# Design review of a nanobody against CbpM

Target, chaperone modulatory protein CbpM from Amorphus: MSYTEDQVVATVETLSVERLRRWVAEGWIIPATGEAVLTFTEIDVARVRLVCHLTDELDVGEEAVPVILSLLDQVHGLRGELKRLAGAIERQPETVRDAIRRELEPDRTG

Starting nanobody: QVQLQESGGGLVQAGGSLRLSCAASGSFFSLYLMGWYRQAPGKQREFVAISLGSFSGEAGSVKGRFTISRDNAKNTVYLQMNSLEPEDTAVYYCNVLDGWEEYWGQGTQVTVSA

This is the structural model for those sequences.
């Protein structure tokens, strides 16, 4: 499902068109660009909602928002990498999995 | 994929307390932003609380009465609801959001009688 600018504003309780446009201009929200019309996915709307909660409900200063969003993006990327690696390990024979498990144990002092 | 299962809802008298639980499936639970939302009949879904790592926050309408917490060992997030009011009656949903994925539970009904 994709949303127009007006639809996003109507869906998110504390949002104004002016705030949404500013967040797009700042790069906090990156909608798709079709034929000169911005469209927002369900995930874009969820990201907009998160920014509203941070600023309006939790009193997070707007200057911190891009830092938080960047860190969330990094966590998402790292989680994806870890899931892919874990999947590859699960496809290995038990002997290989055991060897990897032993290497991941915390080092002993010495 | 992350699957979410809420529990702990029910009927309670005004002034009472409930604790909601949301069990999450999947790896790396500690790396997810978890939240609680609620939706009363005929109203939009409303933010209640979020948790990520040691950070947590509750919406102003419930601050001081509701507290979000999580137990990473059990892959579970909780919502402790105290001093419940009839206006808190809603379906409460557990949520995961990380800016690229979003998952919702099926919801649990909380009904607060006068």
């Amino acid at each position: 499902m994709s949303y127009t600018e007006d639809q996003v504003v109507a869906t998110v309780e504390t949002l104004s068109v002016e705030r949404l446009r500013r967040w797009v201009a700042e790069g906090w929200i990156i909608p798709a660009t079709g034929e000169a019309v911005l469209t927002f996915t369900e995930i874009d709307v969820a990201r907009v909602r998160l920014v509203c909660h941070l600023t309006d409900e939790l009193d997070v200063g707007e200057e911190a928002v891009p830092v938080i969003l960047s860190l969330l993006d990094q966590v998402h990327g790292l989680r994806g990498e870890l899931k892919r690696l874990a999947g590859a390990i699960e496809r290995q024979p038990e002997t290989v999995r055991d060897a990897i498990r032993r290497e991941l144990e915390p080092d002993r002092t010495g | 994929q992350v699957q979410l299962q809420e529990s702990g809802g029910g009927l309670v008298q005004a002034g009472g307390s409930l604790r909601l639980s949301c069990a999450a499936s999947g790896s790396f639970f500690s790396l997810y932003l978890m939240g609680w939302y609620r939706q009363a009949p005929g109203k939009q879904r409303e933010f209640v609380a979020i948790s990520l790592g040691s950070f947590s926050g509750e919406a102003g309408s419930v601050k001081g009465r509701f507290t979000i917490s999580r137990d990473n060992a059990k892959n579970t997030v909780y919502l402790q609801m105290n001093s419940l009011e009839p206006e808190d009656t809603a379906v409460y949903y557990c949520n995961v959001l990380d800016g690229w994925e979003e998952y919702w539970g099926q919801g649990t009904q909380v009904t607060v009688s006068a």

The site was largely helical. The target offered a nonpolar patch at Leu50, Leu54 and Leu58, bordered by Arg49, His53 and Glu57, and another stretch from Leu72 to Lys83. Nanobody numbering is sequential along the chain.

All structures and binding changes were computed from modelled interfaces, not measured. Each variant was built on and compared with the template, the best design at that point.

## The CDR loops across the site

Y32I replaced a CDR1 tyrosine that lay against target Arg79 and hydrogen-bonded to Lys83. As a result, predicted affinity increased, and the variant became the template. Ile32 only grazed Arg79, but the pose shifted: binder Phe29 took over from Phe28 against target Arg79 and Leu82. The smaller side chain may have let the loop settle differently.

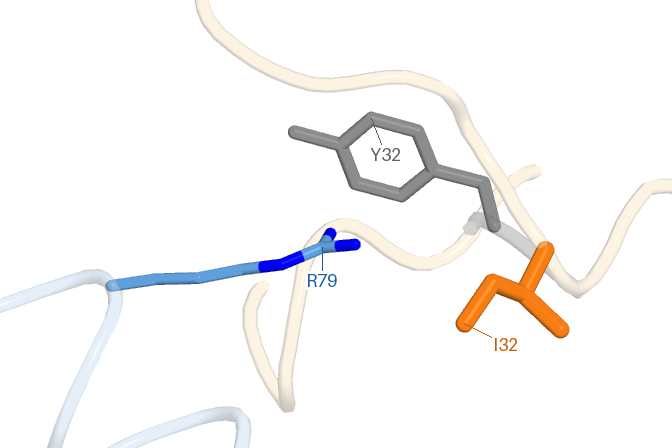
Y32I beside target Arg79, with the old binder overlaid on the new pose (old side chain gray, new orange, target blue). Only one of the repeated predictions is pictured each time, with dashes for its possible hydrogen bonds; the discussion ignores those that don't recur across predictions.

L52E/G99W changed a CDR2 leucine resting on target Leu58 and a CDR3 glycine that skimmed His76 and Arg79. The variant was predicted to associate far less readily than the template. No reliable pose emerged. A charge beside the leucine patch or crowding in CDR3 could have been responsible.

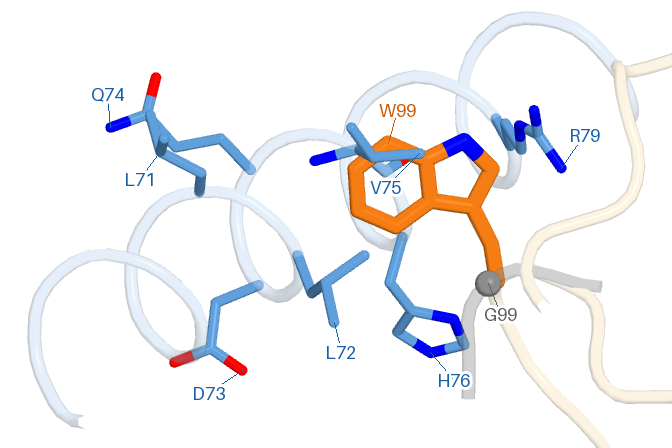
G99W overlaid on the template's pose, near target residues Leu71 to His76 and Arg79.

L52F/S56L changed the same leucine and a CDR2 serine that brushed target Leu58. The substitutions enhanced predicted affinity, and both were carried forward. Phe52 spanned target Leu50, Leu54 and Leu58, while binder Phe55 gained contact with Glu57 and Leu58. Leu56 found no lasting contact. Fuller coverage of the nonpolar patch was a plausible cause, though neither substitution was tested alone.

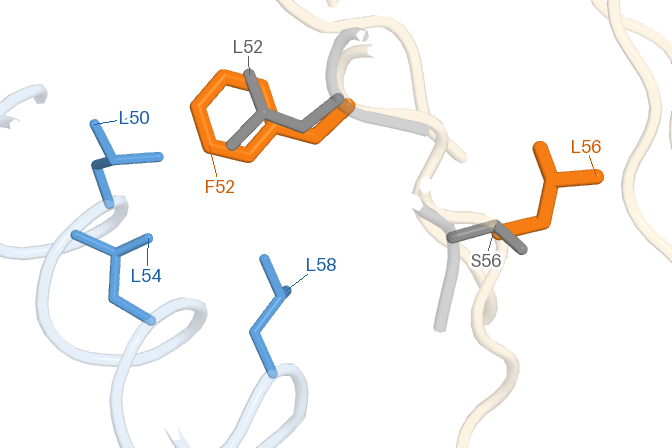
L52F/S56L with target Leu50, Leu54 and Leu58.

L56S/L97F restored that serine and enlarged a CDR3 leucine that lightly touched target Ala46. Binding-wise, the variant was predicted to be impaired. Ser56 brushed target Leu58 and Phe97 reached Ala46, Arg47 and Leu50, but the binder moved and its Phe29 left Arg79, Leu82 and Lys83. That distant loss may have outweighed the local gain.

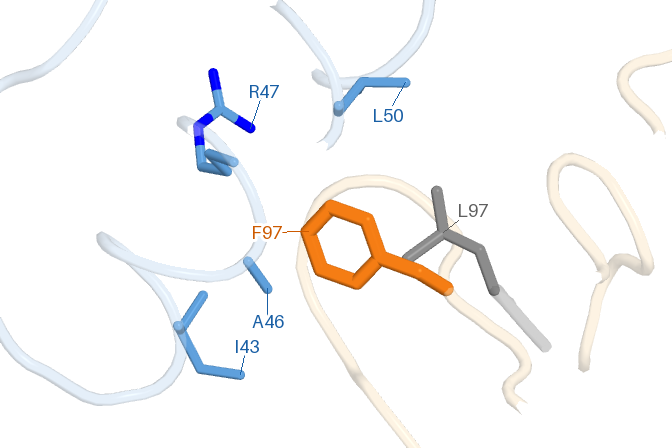
L97F with target Ile43, Ala46, Arg47 and Leu50.

F52L/W100E removed the ring on the leucine patch and a CDR3 tryptophan that lay among target Ile43, Ala46, Arg47, Leu50, Leu69, Leu72 and His76 and hydrogen-bonded to Asp73. Modelled affinity fell sharply as a result. In a shifted pose, Leu52 met target Leu72 and Glu100 scarcely reached Ile43. A carboxylate probably suited this partly nonpolar surface poorly, especially near Asp73.

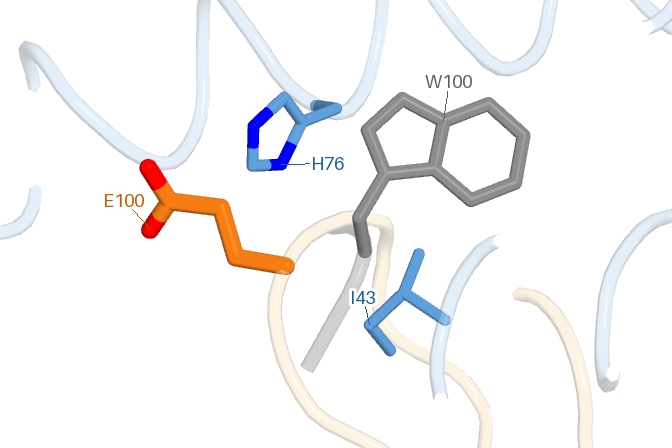
W100E with target Ile43 and His76, the old binder overlaid on the new pose.

## Aromatic residues facing Leu58 and Arg79

F55H changed a CDR2 phenylalanine packed against target Glu57 and Leu58. The variant was expected to associate much less readily. His55 kept only a glancing contact with Leu58, binder Phe52 lost target Leu50, and binder Glu46 came near the like-charged target Glu13. The smaller, more polar ring apparently could not replace a hydrophobic one.

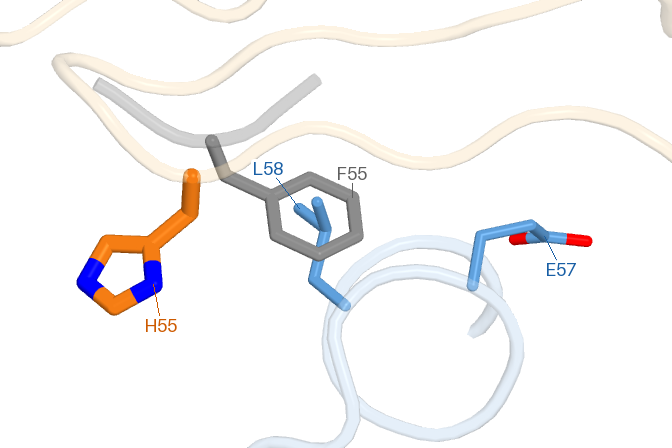
F55H with target Glu57 and Leu58.

F29M changed the CDR1 ring lying across target Arg79, Leu82 and Lys83. The substitution reduced predicted affinity. Met29 only grazed Arg79, and binder Asp98 lost its salt bridge to Lys83. A flat ring likely covered the leucine and the aliphatic stems of the basic residues better than a flexible chain did.

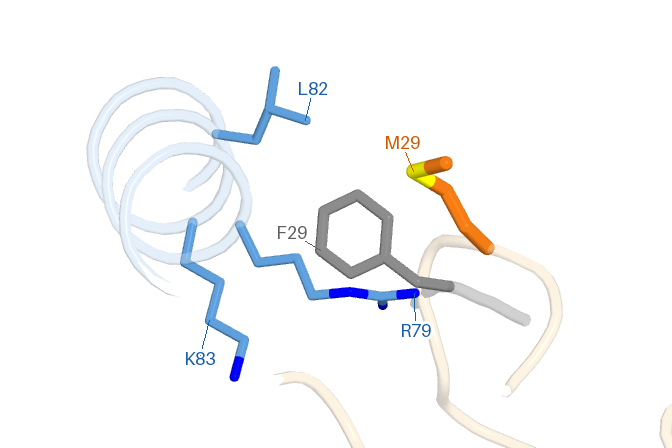
F29M with target Arg79, Leu82 and Lys83.

## CDR3 and the surface around Ala46 and His76

G99P/W100Y changed the glycine skimming target His76 and Arg79 and the broadly engaged tryptophan beside it. In the model, binding was severely impaired. Pro99 met target Arg47 and Leu72, while Tyr100 retained Ile43, His76 and a hydrogen bond to Asp73. The pose shifted, and binder Ser30 lost its backbone hydrogen bond to target Arg79. Proline may have forced an unsuitable loop shape.

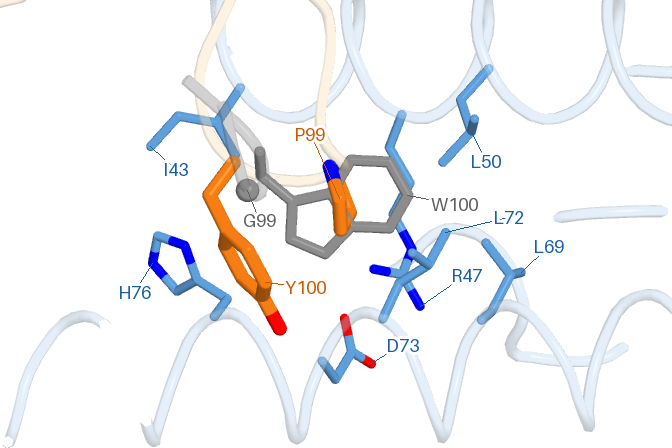
G99P/W100Y with target Ile43, Arg47, Leu50, Leu69, Leu72, Asp73 and His76.

N95M/L97F changed a CDR3 asparagine with no persistent target contact and the leucine just touching target Ala46. With these substitutions, computed affinity rose, and the variant became the template. Met95 brushed target Arg49, Phe97 covered Ala46 and Leu50, and binder Tyr37 gained packing on Arg49 and His53, although binder Asp98 lost its salt bridges. Since L97F had fared worse alongside L56S, its value seemed to depend on context, perhaps on Met95 or on retaining Leu56.

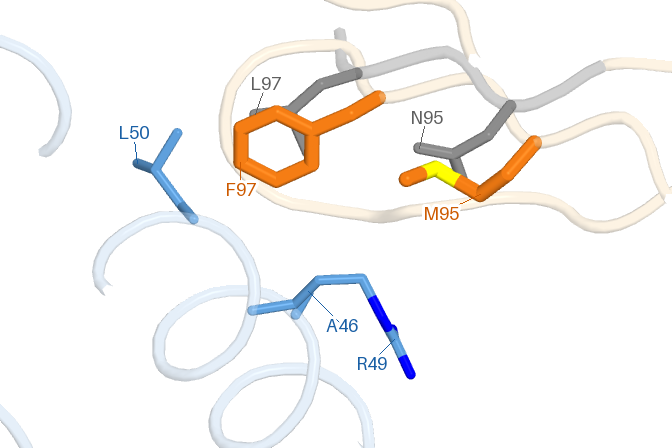
N95M/L97F with target Ala46, Arg49 and Leu50.

F29W/E102L changed the ring on target Arg79, Leu82 and Lys83, and a CDR3 glutamate that touched Ala46 and formed a salt bridge with Arg49. The variant was predicted to associate far less readily. It had no dependable pose, so excess bulk at position 29 could not be distinguished from loss of the charge pair.

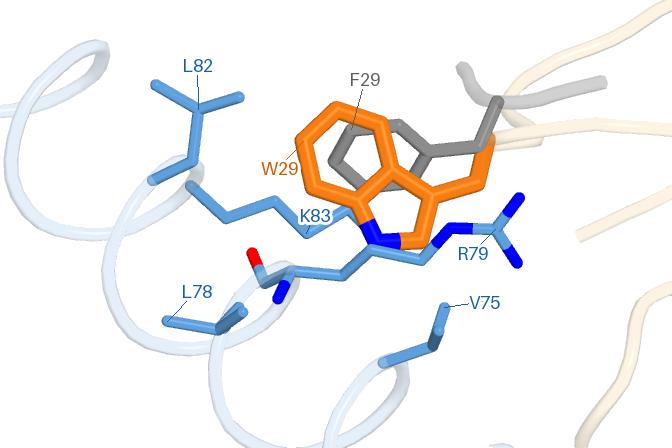
F29W overlaid on the template's pose, near target Val75, Leu78, Arg79, Leu82 and Lys83.

W100G/E101D changed the tryptophan, by then resting on target Ile43 and His76, and a glutamate also against Ile43. The substitutions greatly reduced modelled affinity. Again the binder could not be placed with confidence. Removing the ring and shortening its neighbor probably left little to hold Ile43.

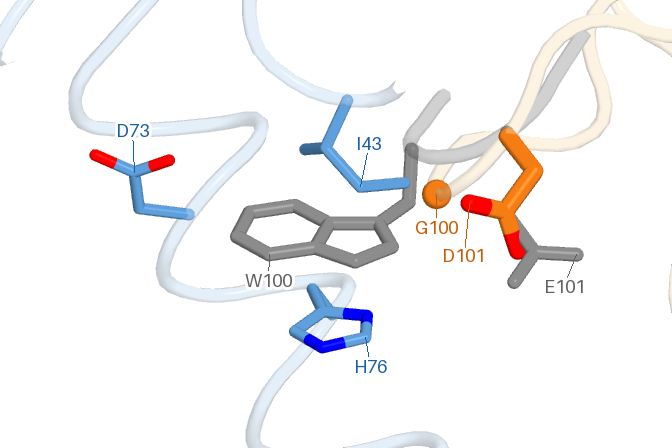
W100G/E101D overlaid on the template's pose, near target Ile43, Asp73 and His76.

## CDR2 near His53 and CDR1 near Arg79

I50K changed a CDR2 isoleucine packed on target His53 and Glu57. Predicted binding was heavily impaired. Lys50 made a hydrogen bond to His53 and a salt bridge with Glu57, but the pose shifted, and binder Tyr37 lost target Glu13, Arg49 and its own hydrogen bond to His53. The new polar contacts apparently did not repay the disturbance to the framework.

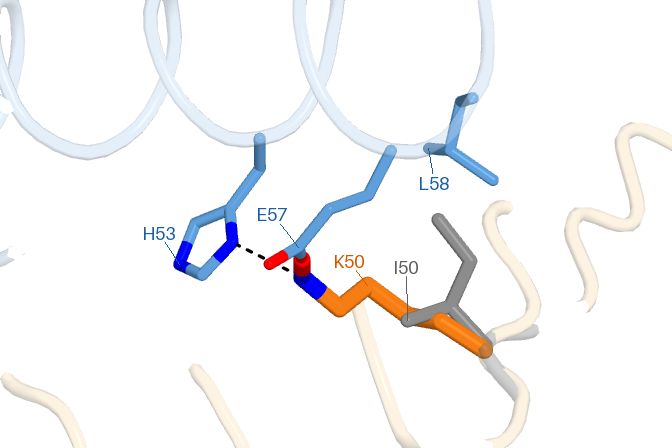
I50K with target His53, Glu57 and Leu58, the old binder overlaid on the new pose.

F29Y/I50A added a hydroxyl to the ring on target Arg79, Leu82 and Lys83, and trimmed the isoleucine on His53 and Glu57. As a result, expected affinity dropped steeply. Tyr29 held only Arg79, Ala50 just reached target Leu58, and binder Ser30 lost its hydrogen bond as the pose moved. Reduced packing at either position could have explained the drop.

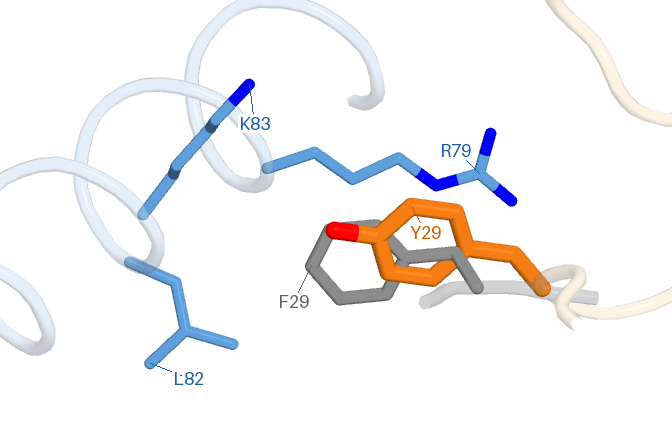
F29Y with target Arg79, Leu82 and Lys83.

S30T/F52T changed the CDR1 serine whose backbone bonded to target Arg79 and the ring spanning the leucine patch. The variant was modelled as associating less readily. Thr30 preserved the bond, whereas Thr52 only skimmed target Leu58 and binder Phe55 lost Glu57 and Leu58. The small polar residue at position 52 was therefore the likelier cause.

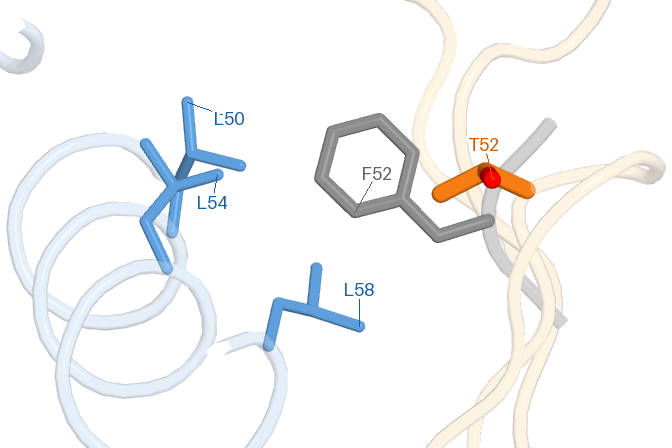
F52T with target Leu50, Leu54 and Leu58.

F52L/W100Y changed the same ring and the tryptophan on target Ile43 and His76. The pair was roughly neutral for predicted affinity, and the template was retained. Leu52 still covered target Leu50 and Leu58, and Tyr100 kept both of the tryptophan's partners. This suggested that Glu100 and Pro99 had driven the earlier losses involving these substitutions, although the template had since changed.

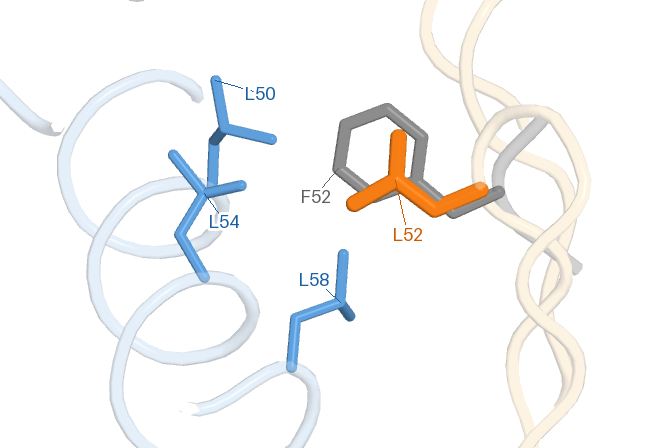
F52L with target Leu50, Leu54 and Leu58.

F29M/D98Y changed the ring on target Arg79, Leu82 and Lys83, and a CDR3 aspartate with a backbone hydrogen bond to Arg79. Binding-wise, the variant was computed to be greatly impaired. Tyr98 lay against Arg79, but the pose shifted, Met29 had no stable contact, and binder Ser30 lost its hydrogen bond. F29M alone had cost less on an earlier template, so D98Y may have added to the damage.

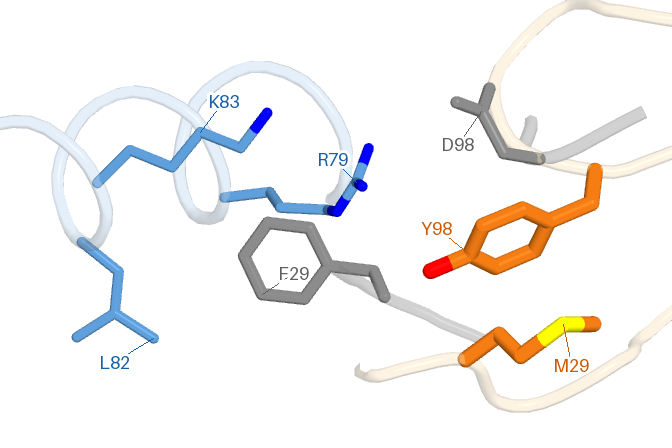
F29M/D98Y with target Arg79, Leu82 and Lys83.

## The whole interface

The best design overall carried Y32I/L52F/S56L/N95M/L97F. It was predicted to bind far better than the starting nanobody, with a confidently modelled interface.

Final nanobody: QVQLQESGGGLVQAGGSLRLSCAASGSFFSLILMGWYRQAPGKQREFVAISFGSFLGEAGSVKGRFTISRDNAKNTVYLQMNSLEPEDTAVYYCMVFDGWEEYWGQGTQVTVSA

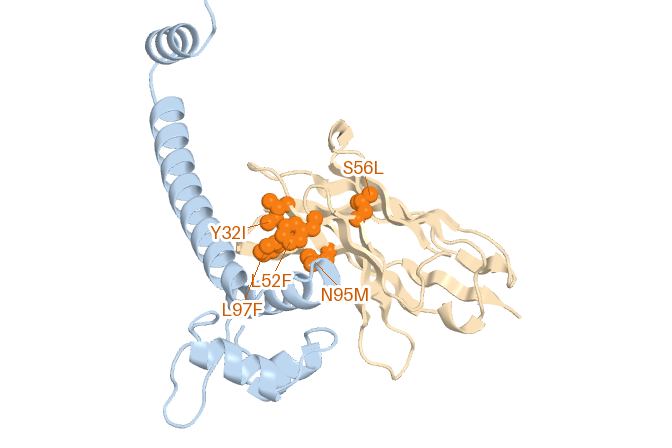
The final complex, with the target pale blue, the binder pale orange and side chains differing from the start as orange spheres.

The predictions favored nonpolar coverage of the target's leucine patch, with phenylalanine at binder position 55 and phenylalanine or, in one paired variant, leucine at 52. They favored Phe29 across target Arg79, Leu82 and Lys83, and isoleucine over tyrosine at 32. In CDR3, they favored Phe97 on target Ala46 and Leu50 when accompanied by Met95 and Leu56, and an aromatic residue at 100 against Ile43 and His76.

Around these, the preferred design held binder Ile50 on target His53 and Glu57, a hydrogen bond from binder Tyr37 to His53, and a salt bridge from binder Glu102 to target Arg49. Binder Ser30 and Asp98 bonded to target Arg79 through the backbone.

The predictions argued against His55, Lys50 and Met29 in the binder, each tested alone. Paired substitutions also cast doubt on polar or charged residues at 52, replacing Gly99 and losing the ring at 100. Overall, they favored preserving the packing across the whole site, since new local contacts, even a salt bridge, often came with losses elsewhere.